The target is a bacterial heavy-metal-associated domain-containing protein.

Target sequence: MKENNISRYAEKKENALMETVVLKVSGMETEKDPKKVRRAAKQFEGVSKVTVNQETGEVEVGFEPPATLNVIKLAIEEEGFTVSE

Starting nanobody, numbered sequentially along the chain: QVQLQESGGGLVQPGGSLRLSCAASGLISSNNRMSWYRQAPGKERELVATTYAGGGPSQYADSVKGRFTISRDNAKNTVSLQMNSLKPEDTAVYYCNLKDYTGRKIYDYWGQGTQVTVSS

Structure prediction before any mutation:
């Protein structure tokens, strides 16, 4: 029966609206800074996953509309961090 | 043209409470945040509390944690600040702030401020 395939297709189609991007963030000097970055990125509706690697400065963000990459970058920068790329 | 309309300031005794309110009017995107700042005479303006459209916990200055509560009505784009256990050092002009992340631009709006005075 193809209903299970349709359900999996709907899940993939829903996730196809989601983008995943890795940002380079510098200035995370204290052990509390990754939480600040995660909080800044997650403030927008549509952000589903934020993973911070403080050692490399890599911040992985999963998001979909209404969130955009630009608003996520700007929010991280407003917390005092530098976002490159 | 976004406009911020503040209310609720006044004179209160130490230990008392006040509730500030700020209503934003105009076209505002889904990606926005609203904050309260304050400025005492001779000091720089400081962030008091922030709340977010998308969720997650609100943020507070250390000096007000446990005493102030920010809340938000997303349908009306209204933010409130419940201020309990007020101290003389809370005396300041309180400003409502809206950052609206529209498309690829950020718009930064400020209210005119409302005076809070905590005095015997």
């Amino acid at each position: 029966m193809k209903e299970n395939n349709i359900s999996r297709y709907a899940e993939k189609k829903e996730n196809a609206l989601m983008e995943t991007v890795v940002l380079k963030v510098s200035g995370m000097e204290t052990e509390k800074d990754p939480k600040k970055v995660r909080r800044a990125a997650k403030q927008f509706e549509g952000v589903s996953k934020v993973t911070v690697n403080q050692e490399t400065g890599e911040v992985e963000v999963g998001f979909e509309p209404p969130a955009t990459l630009n608003v996520i970058k700007l929010a991280i920068e407003e917390e005092g961090f530098t976002v490159s790329e | 043209q976004v406009q911020l309309q503040e209310s609720g300031g006044g004179l209160v005794q130490p230990g008392g409470s006040l509730r500030l309110s700020c209503a934003a009017s105009g076209l505002i995107s889904s990606n926005n945040r609203m904050s309260w700042y304050r400025q005492a005479p001779g000091k720089e303006r400081e962030l008091v509390a922030t709340t977010y459209a998308g969720g997650g916990p609100s943020q507070y200055a250390d000096s007000v944690k446990g005493r102030f509560t920010i809340s938000r009505d997303n349908a009306k784009n209204t933010v409130s600040l419940q201020m309990n256990s007020l101290k003389p050092e809370d005396t300041a002009v309180y400003y409502c702030n809206l950052k609206d992340y529209t498309g690829r631009k950020i718009y930064d709006y400020w209210g005119q401020g409302t005076q809070v005075t905590v005095s015997s």

All structures and binding effects here are predictions from scoring modelled interfaces, not measurements.

## Candidate 1: position 103

Mutating the binder's glycine 103 to leucine, in the CDR3 loop, gives a candidate inferior to the starting design by the score. Neither can be placed reliably on the target, so contacts cannot explain the difference.

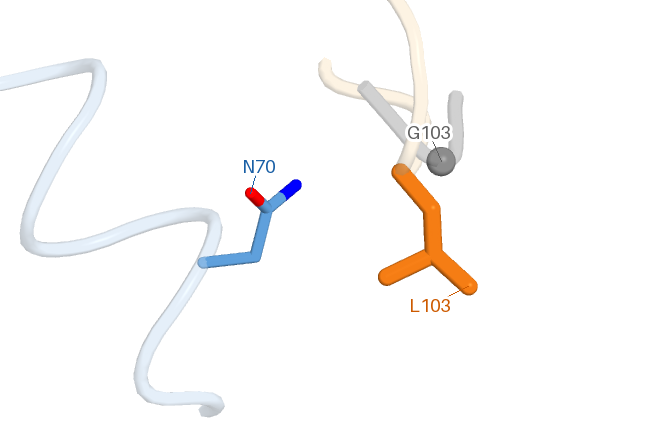
Glycine 103 to leucine near target Asn70, with the old binder overlaid on the new pose, the old side chain gray, the new one orange and target residues blue. Only one of the repeated predictions is pictured each time, with dashes for its possible hydrogen bonds; some don't hold up in repeat predictions, and the text doesn't count them.

## Candidate 2: position 99

Changing lysine 99 to aspartate, also in CDR3, is inferior by the score. The mutation reverses a charge, but the binding position remains uncertain, so no target partner can be identified. The starting design stays the running best.

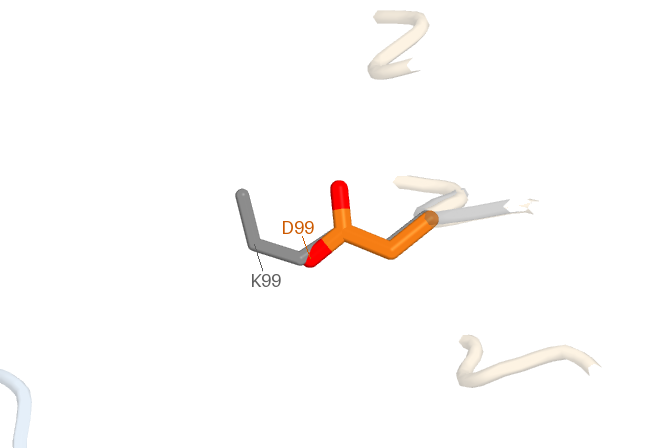
Lysine 99 to aspartate, with the old binder overlaid on the new pose and no target residue near enough to draw.

## Candidate 3: position 31

In CDR1, asparagine 31 to isoleucine proves inferior to the running best. A hydrocarbon branch replaces an amide that can form hydrogen bonds, though without a dependable pose the cause is unclear.

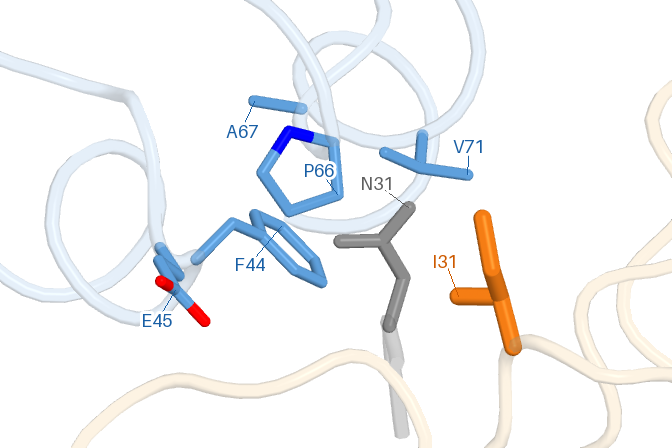
Asparagine 31 to isoleucine, with target Phe44, Glu45, Pro66, Ala67 and Val71.

## Candidate 4: position 52

The CDR2 mutation tyrosine 52 to tryptophan is also inferior by the score. The larger ring leaves the docking unresolved, and there are no trustworthy contacts to interpret.

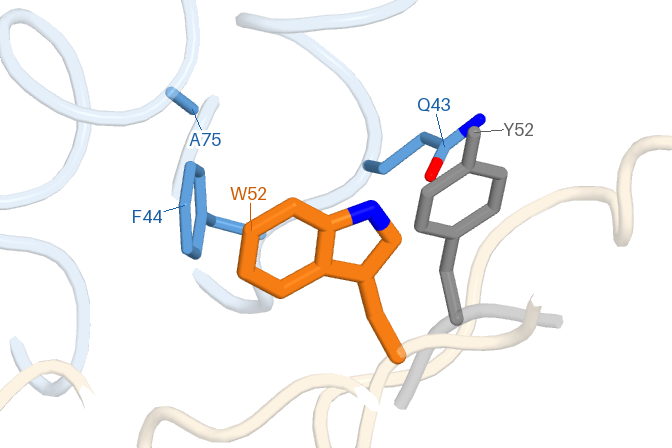
Tyrosine 52 to tryptophan, with target Gln43, Phe44 and Ala75.

## Candidate 5: position 101

With tyrosine 101 to phenylalanine in CDR3, the candidate is far superior by the score and becomes the running best. The model now places the binder with confidence, Phe101 resting against the target's loop residue Phe44 and helical Val71, Leu74 and Ala75.

These residues form a hydrophobic patch. The mutation removes only a hydroxyl group, which is costly to bury without a good partner, so the plain ring probably suits this surface better.

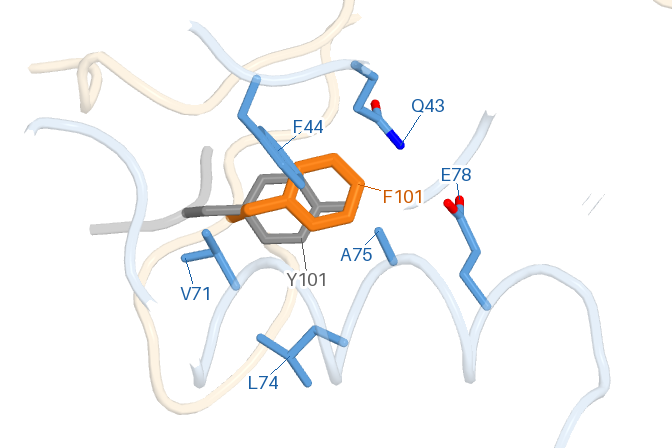
Tyrosine 101 to phenylalanine, with target Gln43, Phe44, Val71, Leu74, Ala75 and Glu78.

## Candidate 6: position 30

Serine 30 to phenylalanine, in CDR1, is about level with the running best by the score. Both side chains lie against target Pro66, and the binder's Phe101 gains contact with target Gln43. The added bulk finds no new partner of its own, and Ser30 stays.

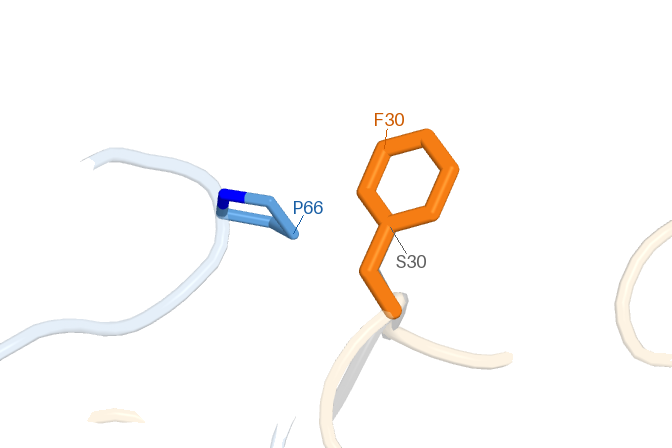
Serine 30 to phenylalanine beside target Pro66.

## Candidate 7: position 33

Replacing CDR1's arginine 33 with leucine makes the design far inferior by the score. Arg33 hydrogen-bonds to target Gln43 and forms a salt bridge, a pairing of opposite charges, with target Glu78. Leucine's side chain can do neither, which may be why the pose becomes uncertain.

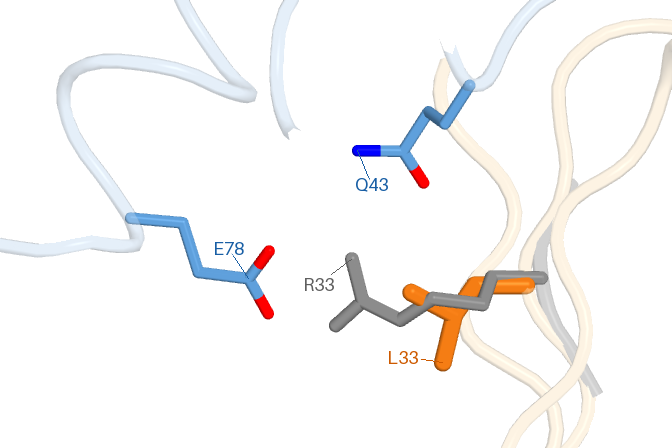
Arginine 33 to leucine, overlaid on the earlier design's pose, with target Gln43 and Glu78.

## Candidate 8: position 103

The candidate carrying glycine 103 to isoleucine is inferior by a wide margin. Gly103 only grazes the target's Asn70, Val71 and Leu74. Ile103 makes a backbone hydrogen bond to Asn70, and the binder's Phe101 picks up target Gln43.

These gains do not explain the decline. Taken with the leucine result, it suggests that a bulky hydrophobic side chain is poorly suited here.

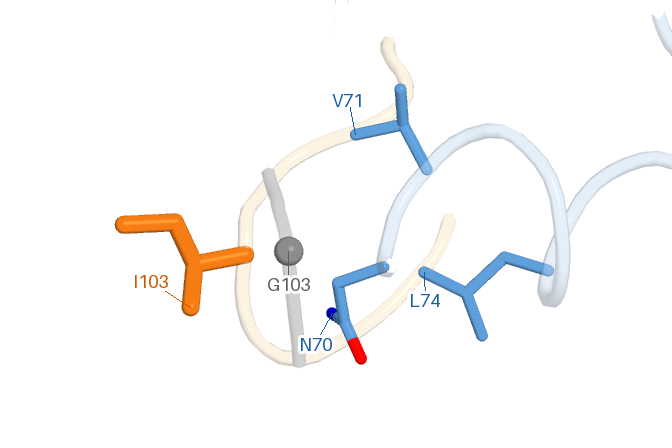
Glycine 103 to isoleucine, with target Asn70, Val71 and Leu74.

## Candidate 9: position 59

By the score, glutamine 59 to tyrosine in CDR2 is far inferior. Gln59 sits against target Arg39, whereas the tyrosine variant has no settled pose. A rigid ring may fit less easily here than a flexible amide.

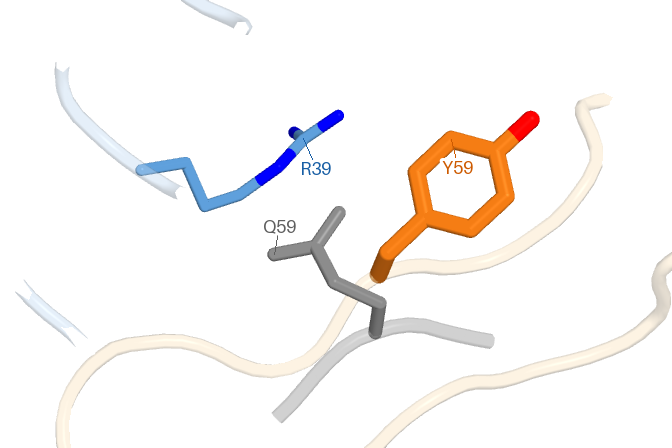
Glutamine 59 to tyrosine beside target Arg39.

## Candidate 10: position 52

Tyrosine 52 to histidine yields a much inferior candidate. Tyr52 lies against Arg39 and Gln43 on a target helix, and with histidine the binder can no longer be placed reliably. Since tryptophan also fared worse, tyrosine's particular size and shape seem to matter more than simply having a ring.

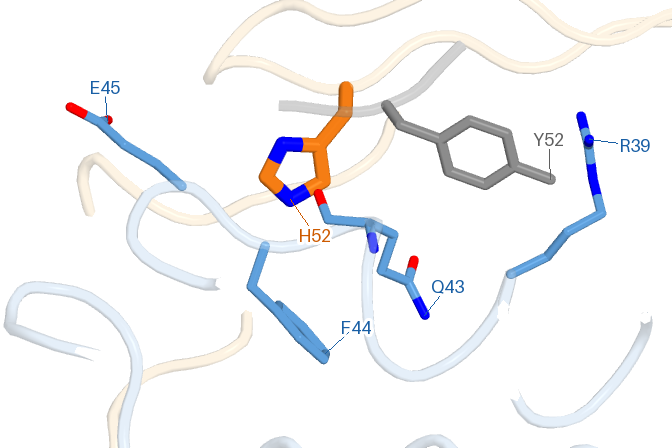
Tyrosine 52 to histidine, with target Arg39, Gln43, Phe44 and Glu45.

## Candidate 11: position 53

Mutating alanine 53 to aspartate in CDR2 is far inferior by the score. Ala53 lightly brushes target Gln43 and Glu45. Asp53 forms a backbone-to-backbone hydrogen bond with Gln43, but the binder's Arg33 loses its salt bridge to target Glu78. That loss may outweigh the new bond, and a negative charge near Glu45 could add to the cost.

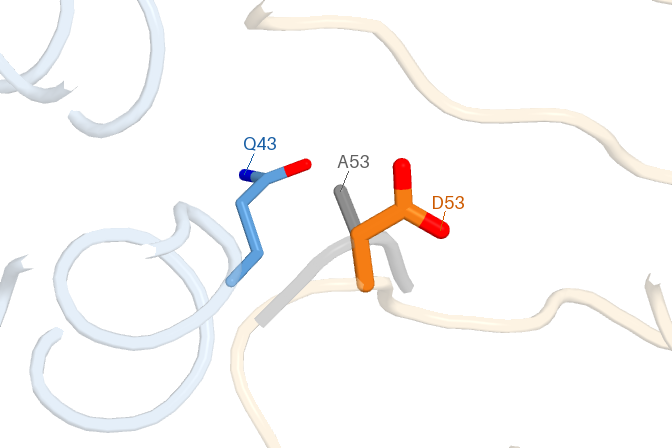
Alanine 53 to aspartate beside target Gln43.

## Candidate 12: position 33

Arginine 33 to tyrosine leaves the design far inferior to the running best. Arginine's links to target Gln43 and Glu78 give way to an uncertain pose. Tyrosine can donate a hydrogen bond but has no positive charge, so polarity alone appears insufficient.

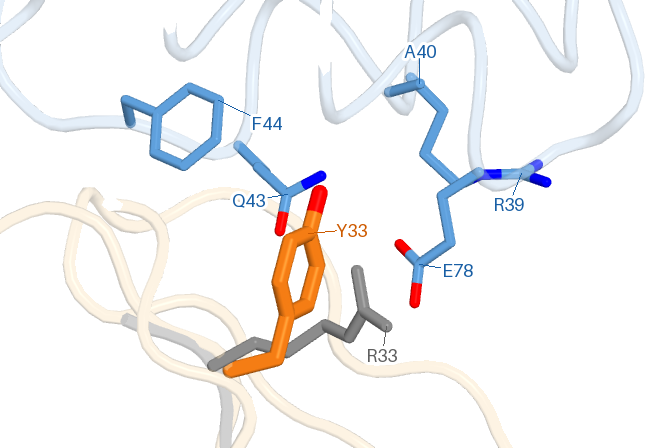
Arginine 33 to tyrosine, overlaid on the earlier design's pose, with target Arg39, Ala40, Gln43, Phe44 and Glu78.

## Candidate 13: position 56

Glycine 56 to valine, in CDR2, is superior by the score and joins Phe101 in the running best. Gly56 has no consistent contact with the target, while Val56 nestles against its helical Arg39, Lys42 and Gln43. Although these residues have charged or polar tips, their stems are hydrocarbon, which probably gives a compact nonpolar side chain a surface to cover.

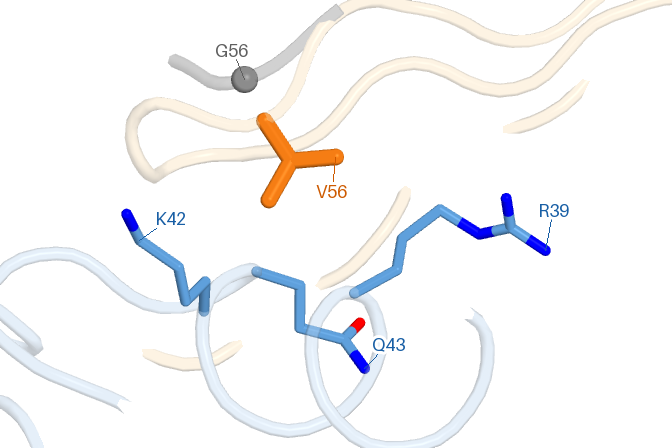
Glycine 56 to valine, with target Arg39, Lys42 and Gln43.

## Candidate 14: position 31

For asparagine 31 to glycine, the result is far inferior by the score. Asn31 contacts target Phe44 and Val71 and hydrogen-bonds to the backbone of target Pro66. Glycine has no side chain for either job, and the pose becomes unreliable. Isoleucine's earlier decline fits the idea that the amide matters as well as the bulk.

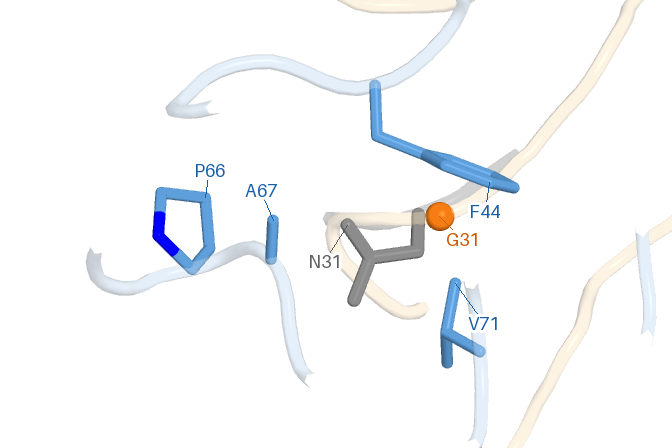
Asparagine 31 to glycine, overlaid on the earlier design's pose, with target Phe44, Pro66, Ala67 and Val71.

## Candidate 15: position 101

Reverting phenylalanine 101 to tyrosine is inferior by the score, so Phe101 stays. Tyr101 still touches target Phe44, Val71 and Ala75, gives up Leu74, and reaches Gln43 and Glu78, hydrogen-bonding to the latter. Meanwhile, the binder's Arg33 loses its hydrogen bond to target Gln43. The hydroxyl thus finds a partner, but apparently at the expense of more useful interactions.

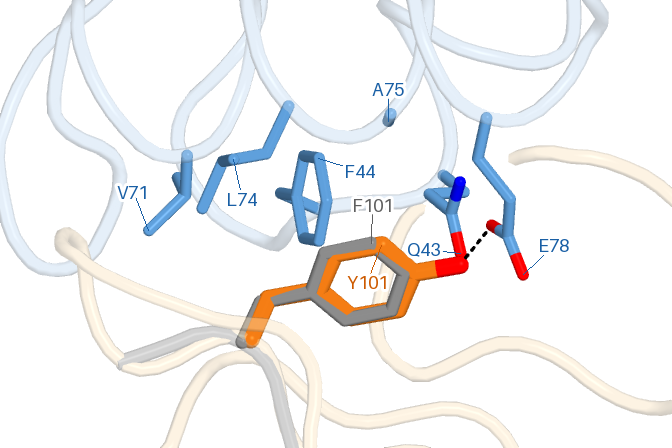
Phenylalanine 101 to tyrosine, with target Gln43, Phe44, Val71, Leu74, Ala75 and Glu78.

## Candidate 16: position 33

The score rates arginine 33 to methionine far inferior. Met33 merely skims target Gln43, with neither arginine's hydrogen bond to it nor the salt bridge to target Glu78. Methionine is long and flexible but, like leucine and tyrosine, uncharged, which points to arginine's positive, hydrogen-bonding tip as the important feature.

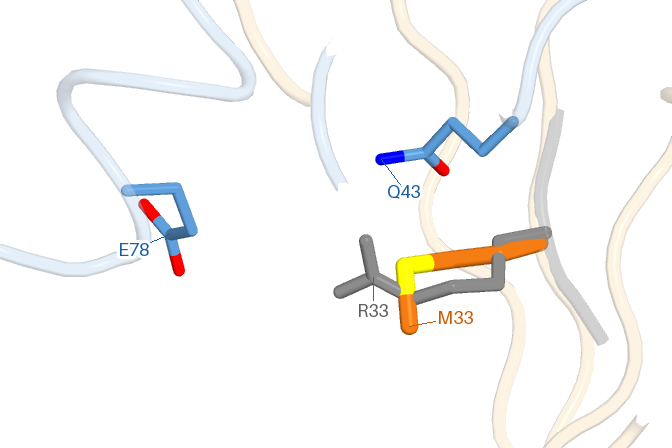
Arginine 33 to methionine, with target Gln43 and Glu78.

## Candidate 17: position 103

Changing glycine 103 to aspartate produces a superior candidate by the score, and it becomes the running best. In place of glycine's faint contacts with target Asn70, Val71 and Leu74, Asp103 rests against target Thr68 and Asn70 and hydrogen-bonds to Thr68. A short hydrogen-bond acceptor plausibly suits this polar spot, where a loop meets a helix, in a way leucine and isoleucine do not.

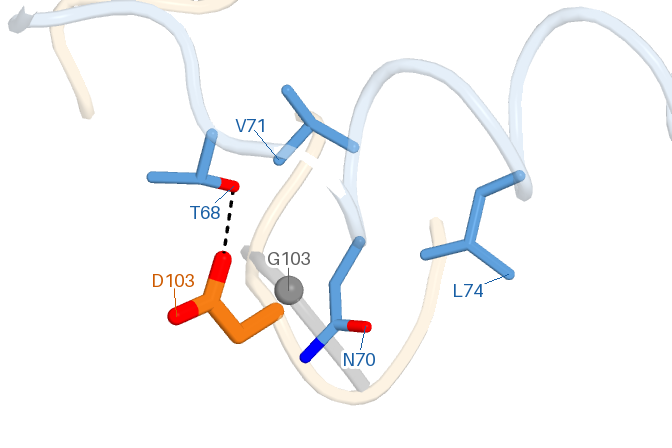
Glycine 103 to aspartate, with target Thr68, Asn70, Val71 and Leu74.

## Candidate 18: position 31

Asparagine 31 to aspartate is far inferior to the running best by the score. Asp31 keeps contact with target Phe44 but loses Val71 and the hydrogen bond to Pro66. Aspartate resembles asparagine in shape, yet like glycine and isoleucine it has no side-chain donor for proline's backbone oxygen, which is a likely cause.

The binder's Arg33 gains a salt bridge to target Glu79, but other links disappear: binder Ser30 with target Pro66, binder Lys99 with target Glu78, and the backbone hydrogen bond that binder Ala53 by now makes with target Gln43.

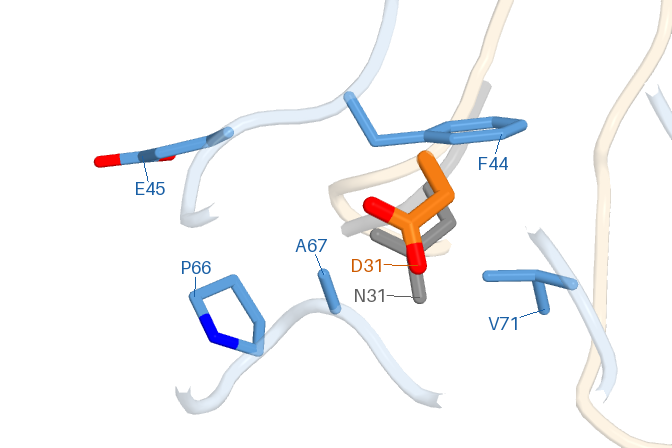
Asparagine 31 to aspartate, with target Phe44, Glu45, Pro66, Ala67 and Val71.

## The resulting design

The best design overall is candidate 17, combining tyrosine 101 to phenylalanine, glycine 56 to valine and glycine 103 to aspartate. It is far superior to the start by the score, and its interface is predicted with confidence.

Final sequence: QVQLQESGGGLVQPGGSLRLSCAASGLISSNNRMSWYRQAPGKERELVATTYAGGVPSQYADSVKGRFTISRDNAKNTVSLQMNSLKPEDTAVYYCNLKDFTDRKIYDYWGQGTQVTVSS

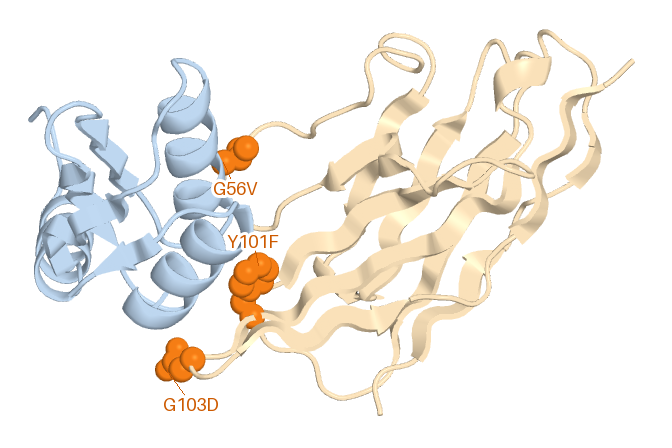
The whole final complex, with the target pale blue, the binder pale orange and side chains that differ from the start as orange spheres.

## What this target wants from a binder

In CDR3, the predictions favor a hydroxyl-free aromatic ring at binder position 101, covering target Phe44, Val71, Leu74 and Ala75, and a short hydrogen-bond acceptor at 103, facing target Thr68. The binder's Lys99 and Ile106 add contact with target Glu78, and Ile106 also meets target Leu74.

In CDR1, they favor Arg33, linking target Gln43 and Glu78, and Asn31, bonding to the backbone of target Pro66. Position 30 appears more tolerant.

In CDR2, they favor Tyr52, a compact nonpolar residue at 56 and Gln59, all lying along the target helix that bears Arg39, Lys42 and Gln43. The binder's Ala53 and Gly54 hold target Gln43 through backbone hydrogen bonds.

The predictions argue against removing the positive charge at binder position 33, placing aspartate at 31, 53 or 99, exchanging the ring at 52, adding one at 59, or putting hydrophobic bulk at 103. A new hydrogen bond is not enough to improve predicted binding, particularly when it comes at the cost of Arg33's hold on the target.